A nanobody against a YlxP-like protein

A histidine sat midway along the helix at the heart of this site, with another histidine about a turn to either side and a strand running alongside. The target was a YlxP-like protein from the Terrabacteria group, possibly one domain of it, and the binder was a 120-residue nanobody. All structures and outcomes described here are a structural model's predictions, plausible but never checked by experiment.

Target sequence: MVVGIAEIRLLLPGPRSLKEKRRILRSLVDRIRVRYHVAVAEVGDQNLWNRATVGVACVSNEAAHAHQILGHVLHFVESNGEVEVDRVEVRLA

Starting nanobody: QVQLVETGGGLVQAGGSLRLSCAASGNINSNFIIGWFRQAPGKQRELVAAISSKGTLMYADSVKGRFTISRDNTKGSVYLQMNSLKPEDTAVYYCAALNEDILGRDGIYWGRGTQVTVSS

A model of the two together, with the target as the first chain:
């Protein structure tokens, strides 16, 4: 059993309040969960308007498949017009 | 179909450097995450580094700060600069292209691999 883990650090240039940021992140996080069936949540920078850190975890029996899922999640996030991906760190557990 | 060819593997002493190259051909376009996986004996194939179609870099924790991935957009080639090599980096290194829209085996293309051996 392999657990794929990604931390995706985001920049959000648009929001003017934490409420606006949280609406964007809730929508993004919910769509990731539904589309990819992964564990996903905002895990850092919760009190900043212009930044967020999203954690993603998936289970597989193959490391390559776990990384493929994380890559698809990254592509989905990169296609969101309200966030910019700053950096991504990946690991297996 | 996508075809991937790795070059640059070899034997190197610990602390040394190697540069791997991956030449991609076929129907490769801007839809792929391209990168490097490695497999040591008795272990599963694991990600080393990758670059998305939009240029986002991904690194395994074990190589962060030592390895650098880059891409030549004009040739569709991807490079892995490996510095400060350790015996633990000994593995077969595979270039891979991961389709950003297709999951499963049909969404991954693999090269044949190149051996990297780091002696102490």
């Amino acid at each position: 059993m392999v657990v794929g883990i990604a931390e995706i650090r985001l920049l959000l240039p648009g929001p003017r309040s934490l409420k606006e940021k949280r609406r964007i992140l809730r929508s993004l996080v919910d769509r990731i969960r539904v589309r990819y069936h992964v564990a996903v949540a905002e895990v850092g920078d919760q009190n900043l308007w212009n930044r967020a850190t999203v954690g993603v975890a998936c289970v597989s029996n193959e490391a390559a498949h776990a990384h493929q899922i994380l890559g698809h999640v990254l592509h989905f996030v990169e296609s969101n017009g309200e966030v910019e991906v700053d950096r991504v760190e990946v690991r297996l557990a | 179909q996508v075809q991937l060819v790795e070059t640059g593997g070899g034997l190197v002493q610990a602390g040394g450097s190697l540069r791997l190259s991956c030449a991609a051909s076929g129907n490769i376009n801007s839809n792929f995450i391209i990168g490097w996986f490695r497999q040591a004996p008795g272990k599963q194939r694991e990600l080393v580094a990758a670059i998305s179609s939009k240029g986002t870099l991904m690194y395994a924790d074990s190589v962060k700060g030592r390895f650098t991935i880059s891409r030549d957009n004009t040739k569709g080639s991807v490079y892995l600069q490996m510095n400060s090599l350790k015996p633990e980096d000994t593995a077969v290194y595979y270039c891979a292209a991961l389709n950003e829209d297709i999951l499963g085996r049909d969404g991954i293309y693999w090269g044949r691999g190149t051996q990297v051996t780091v002696s102490s």

Numbering runs sequentially along each chain, without an antibody scheme. That histidine was the target's H72, on a helix that also presented Q68, H75 and E78. The nanobody's CDR3 lay over Q68 and H72, its CDR2 reached E78 and the strand around V88, and its framework covered A64 and H67. Each mutant was made from the current lead, initially the starting design, and mutations always refer to the nanobody.

G107E, in CDR3, scored below the starting design. The glycine had only grazed the target's Q68, and with glutamate the complex could not be placed reliably. The loop may have needed glycine's flexibility or small size, but there were no new contacts to judge by.

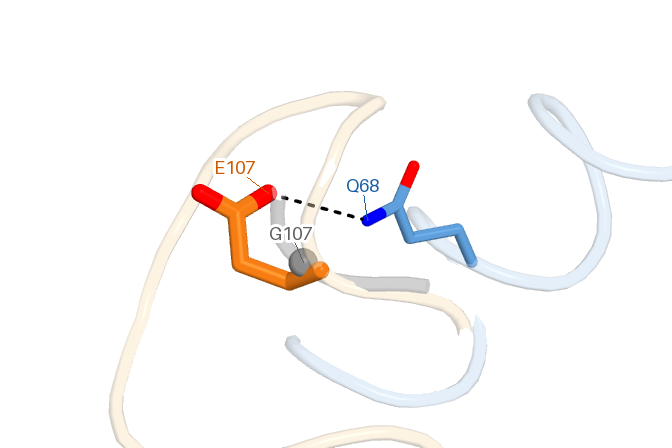
G107E beside the target's Q68, with the old side chain in gray, the new one in orange and target residues in blue. Each close-up shows one of several predicted models, with close polar atoms joined by dashes; the text counts only contacts that most of the models share.

E100N, also in CDR3, scored far above the starting design and became the current lead. The glutamate had hydrogen-bonded to the target's H75, but lay near the like charge of E78. Asparagine bonded to H72 and rested against both histidines, while the nanobody's N31 gained a hydrogen bond to H75. A neutral amide plausibly removed the repulsion while still offering the histidines a polar partner.

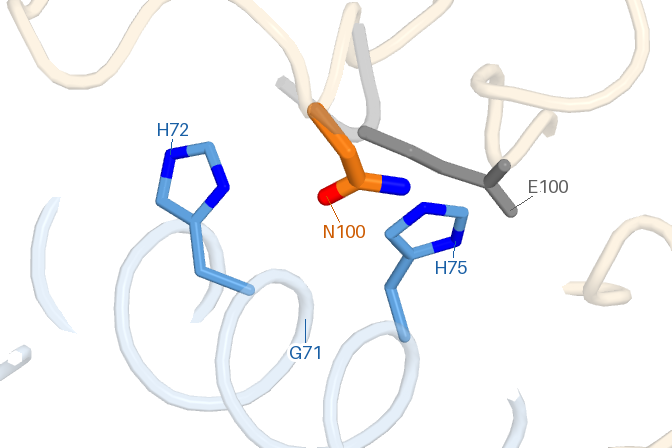
E100N with the target's G71, H72 and H75.

G104D was predicted to be tolerated, scoring level with the current lead, and was not kept. This CDR3 position bonded to the target's Q68 through its backbone, which aspartate did just as glycine had.

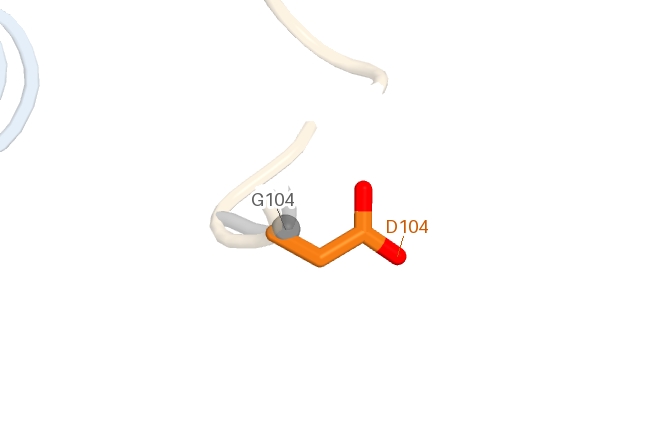
G104D, with no target residue near enough to be drawn.

L103E was predicted to be severely damaging. The CDR3 leucine had lain against the target's H72, whereas glutamate only brushed H72 and Q68. A carboxylate prefers water and was probably a poor cover for the histidine ring.

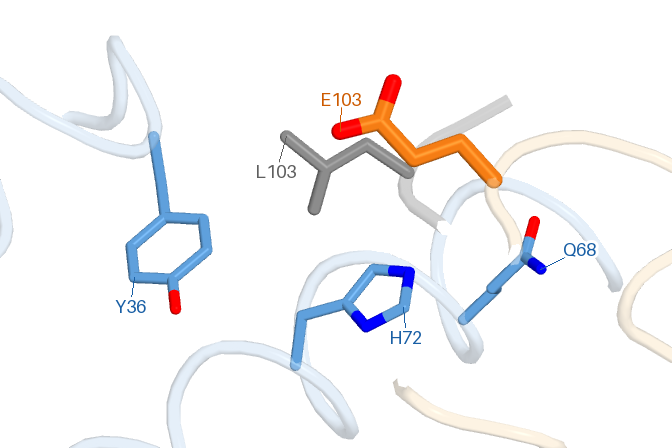
L103E with the target's Y36, Q68 and H72.

In CDR2, T56L scored far below the current lead. Threonine had done two jobs, nestling against the target's L74 and V88 and hydrogen-bonding to E78. Leucine is larger and has no hydroxyl, and either difference might explain why the mutant gave no dependable binding mode.

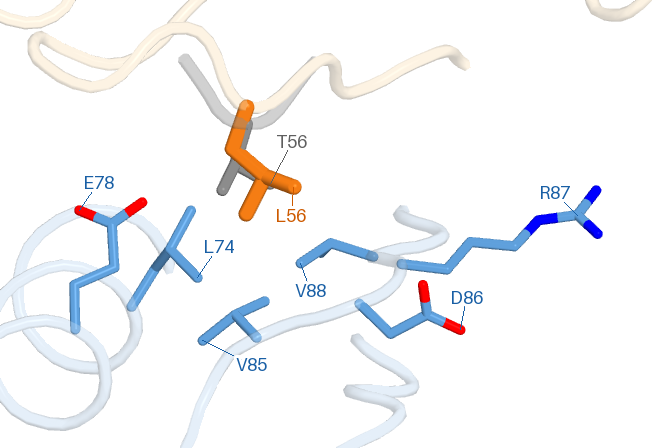
T56L with the target's L74, E78 and V85 through V88.

T56P, too, was predicted to be heavily damaging. Proline kept only a faint touch on the target's E78, and distant contacts went as well, including those of the nanobody's N31 with H75. Proline cannot donate a hydrogen bond and constrains the backbone, so it may have disturbed how the whole nanobody sat.

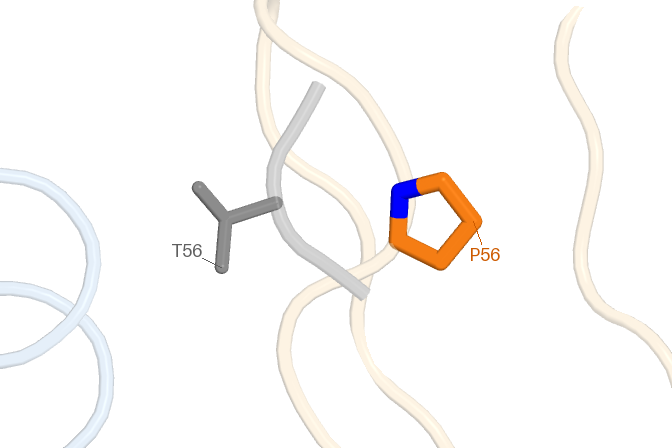
T56P, with the old binder laid onto the new pose and no target residue close enough to draw.

N100D fell far below the current lead. Aspartate reached the target's H72 through its backbone and hydrogen-bonded to H75, while the nanobody's N31 was left with only a backbone bond to H75. Since aspartate and asparagine have nearly the same shape, the likely culprit was the return of a negative charge near the target's E78.

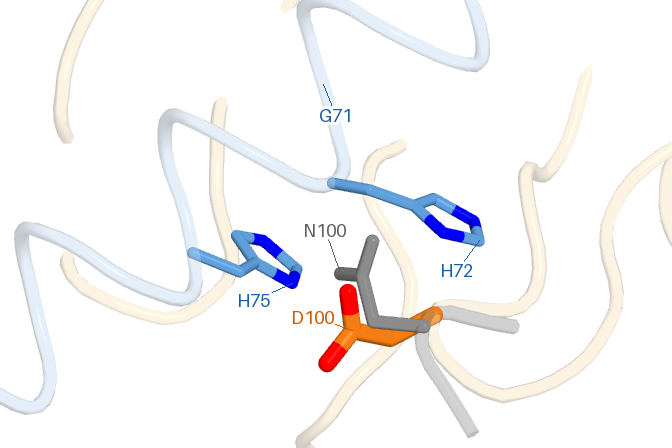
N100D with the target's G71, H72 and H75.

R105P, in CDR3, was predicted to be damaging. In the current lead, arginine formed a salt bridge with the target's E62, hydrogen-bonded to N61 and H65, and leaned on H65. Proline, short and uncharged, made no lasting contact with the target.

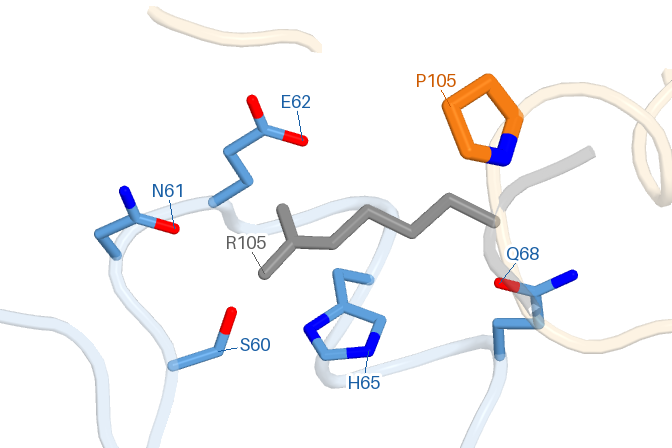
R105P with the target's N61, E62, H65 and Q68.

R105M also scored below the current lead. Methionine was long enough to lie against the target's A64 and H65, but could not replace the salt bridge or hydrogen bonds. This suggested that arginine's charged tip mattered as well as its reach.

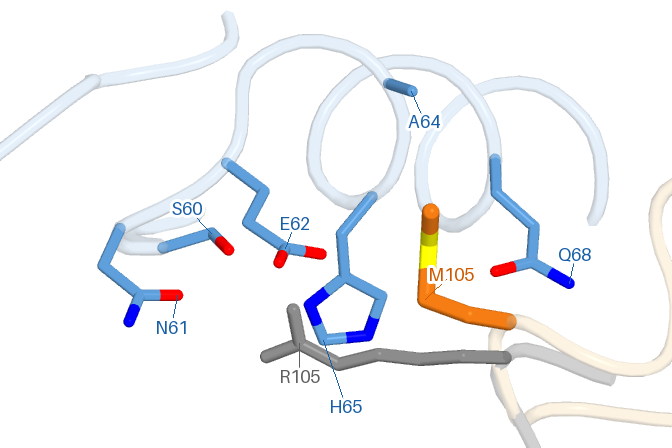
R105M with the target's N61, E62, A64 and H65.

For L103A, the prediction was severe damage. Alanine scarcely reached the target's H72 or Q68, and the nanobody's N100 lost its hydrogen bond to H72. No charge had been introduced this time, so losing leucine's nonpolar bulk appeared costly in itself.

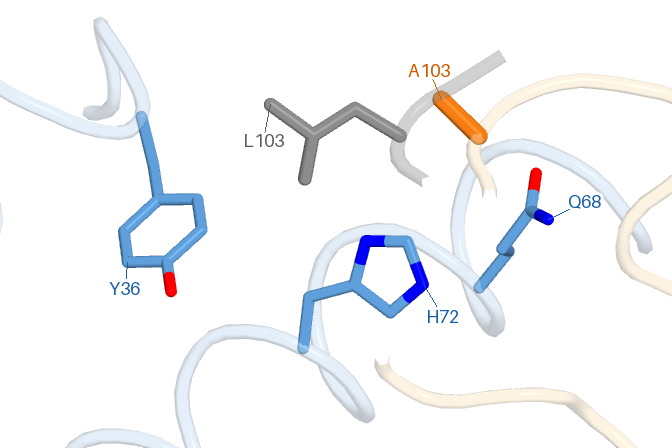
L103A with the target's Y36, Q68 and H72.

L103M scored below the current lead, though by less than the alanine and glutamate mutants. Methionine preserved the packing on the target's H72, which probably limited the harm. The contacts did not show why leucine did better, although its less flexible side chain may have helped.

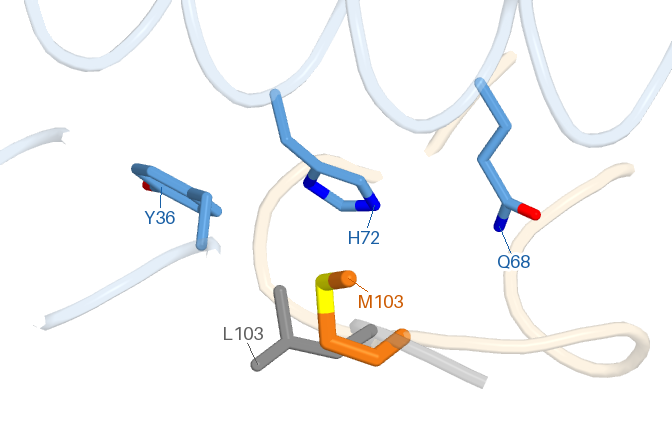
L103M with the target's Y36, Q68 and H72.

I108M, in CDR3, was predicted to be advantageous and joined E100N in the current lead. Both side chains rested on the target's Q68, so the visible gains were nearby: the nanobody's L98 now touched H72, and its L103 backbone bonded to Q68. Unbranched methionine may have let the loop settle more closely onto the helix.

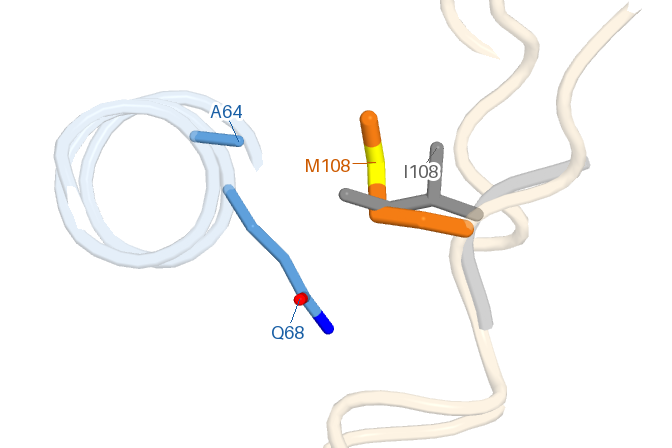
I108M with the target's A64 and Q68.

L103Y scored below this new lead. Tyrosine still covered the target's H72 and reached further, touching Y36 and hydrogen-bonding to R35. However, the backbone bond from position 103 to Q68 disappeared, and the nanobody's N100 and I102 each gave up a contact with H72. The larger ring seemed to gain its partners at the expense of the loop's fit.

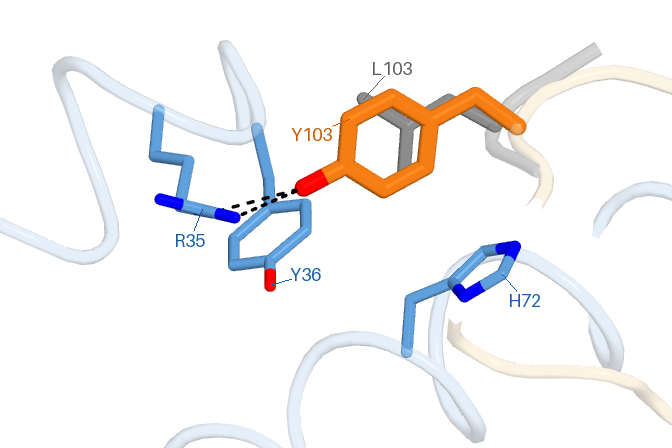
L103Y with the target's R35, Y36 and H72.

Tried again with I108M present, G104D was predicted to be neutral and was not carried forward. The backbone bond to the target's Q68 persisted, and the acidic side chain added no contact.

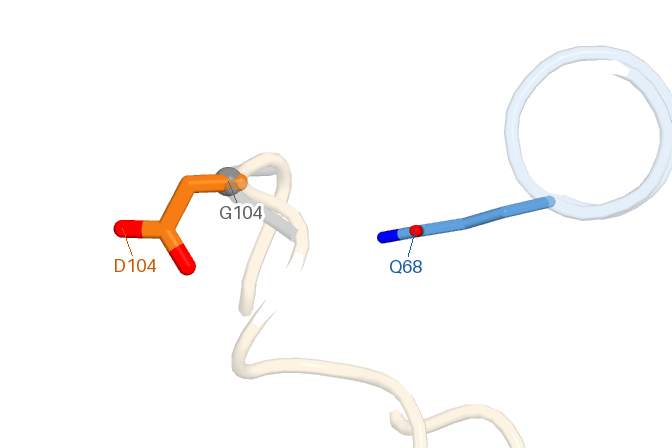
G104D beside the target's Q68.

N100A was predicted to be damaging. Alanine still touched the target's H75 and bonded to H72 through its backbone, but the amide's hydrogen bond was gone, as was the one from the nanobody's N31 to H75. Being uncharged was apparently only part of asparagine's value.

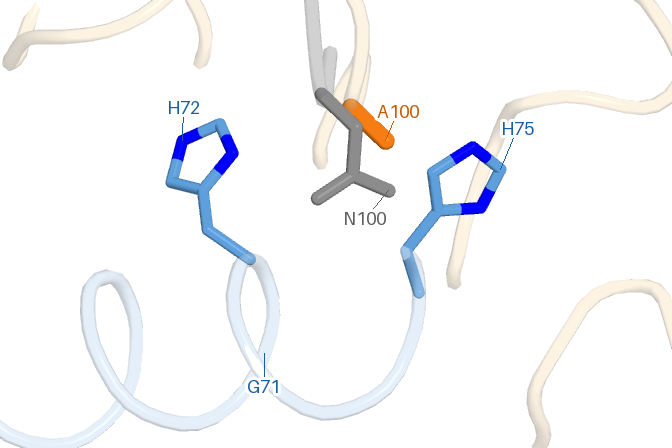
N100A with the target's G71, H72 and H75.

Y59R, in CDR2, scored above the current lead and was carried forward with E100N/I108M. Tyrosine had made only a glancing contact with the target's V90. In the mutant, the backbone at position 59 hydrogen-bonded to the backbones of V88 and V90, and the nanobody's L57 also paired with V88, much as neighbouring strands do in a sheet. That pairing probably accounted for the gain, but the contacts did not reveal how the arginine side chain encouraged it.

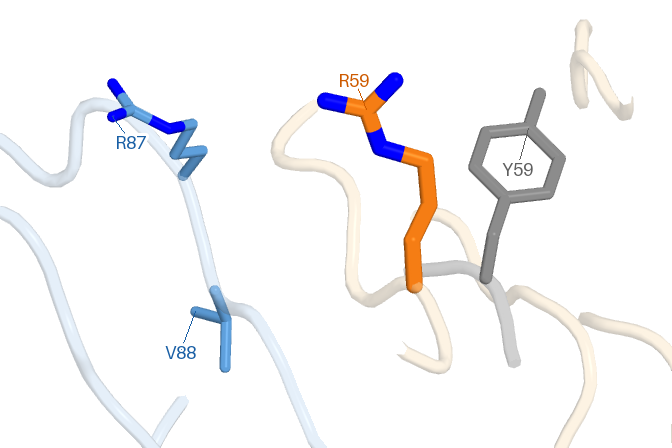
Y59R with the target's R87 and V88.

R105T came in below the current lead. Threonine only skimmed the target's Q68, giving up arginine's interactions with N61, E62 and H65. Like proline and methionine, it had no positive charge to offer E62, and its polarity did not make up for that.

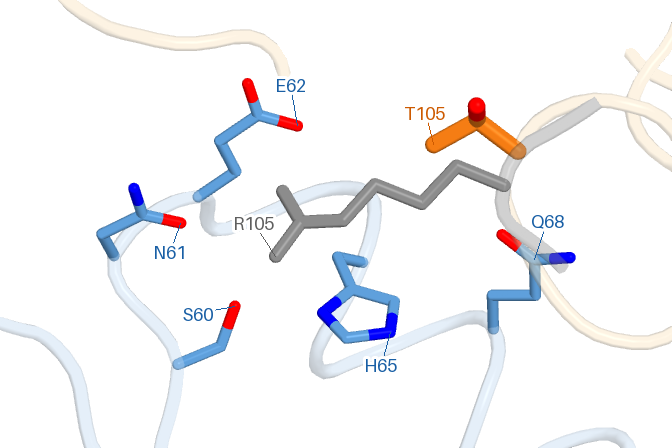
R105T with the target's N61, E62, H65 and Q68.

The prediction for N100H was that it would be damaging. Histidine kept a hydrogen bond to the target's H72 and packed against G71 and H75, but the nanobody's N31 lost hold of H75 and its I33 left G71. The ring may have crowded these CDR1 neighbours. Among the residues tried at position 100, only asparagine was accompanied by N31's side-chain bond to H75.

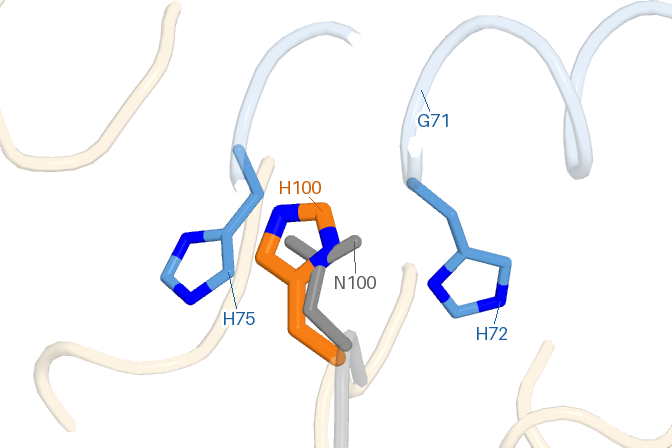
N100H with the target's G71, H72 and H75.

T56H scored far below the current lead. Histidine retained a hydrogen bond to the target's E78 and added one to the backbone of V85, but no longer touched L74. The nanobody's L57 and M58 also lost their contacts with V88. Bonding to E78 was therefore not enough, and threonine's compact shape probably mattered too.

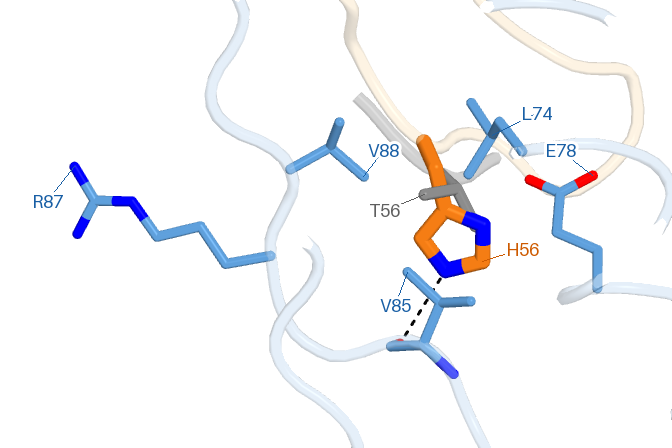
T56H with the target's L74, E78, V85, R87 and V88.

The best design overall was Y59R/E100N/I108M, which scored far above the starting nanobody and had a confidently predicted interface.

Final nanobody: QVQLVETGGGLVQAGGSLRLSCAASGNINSNFIIGWFRQAPGKQRELVAAISSKGTLMRADSVKGRFTISRDNTKGSVYLQMNSLKPEDTAVYYCAALNNDILGRDGMYWGRGTQVTVSS

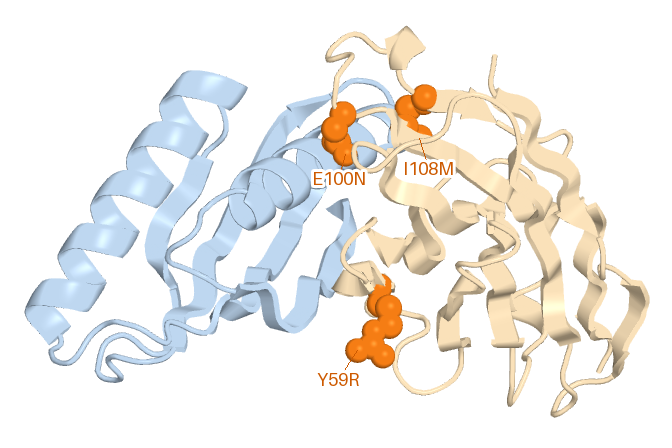
The final complex, with the target in pale blue, the nanobody in pale orange and the side chains that differ from the start as orange spheres.

Along the target's helix, the predictions favored a small, neutral amide at nanobody position 100, between H72 and H75, with the nanobody's N31 also bonding to H75. They favored leucine at 103 to cover H72, and methionine over isoleucine at 108 against Q68. Arginine was preferred at 105, where it reached the target's N61, E62 and H65. Position 104 worked through its backbone and accepted aspartate without benefit.

Toward the target's strand, the predictions favored threonine at nanobody position 56, bonding to E78 while fitting against L74 and V85, and arginine at 59, which came with backbone pairing to V88 and V90. The nanobody's F37, L47, M58 and W110 supplied further nonpolar contacts, though these were never varied. They argued against acidic residues at 100, 103 and 107, anything much smaller or larger than leucine at 103, proline or extra bulk at 56, and loss of the positive charge at 105. Added contacts were no assurance of better predicted binding when neighbouring residues lost theirs.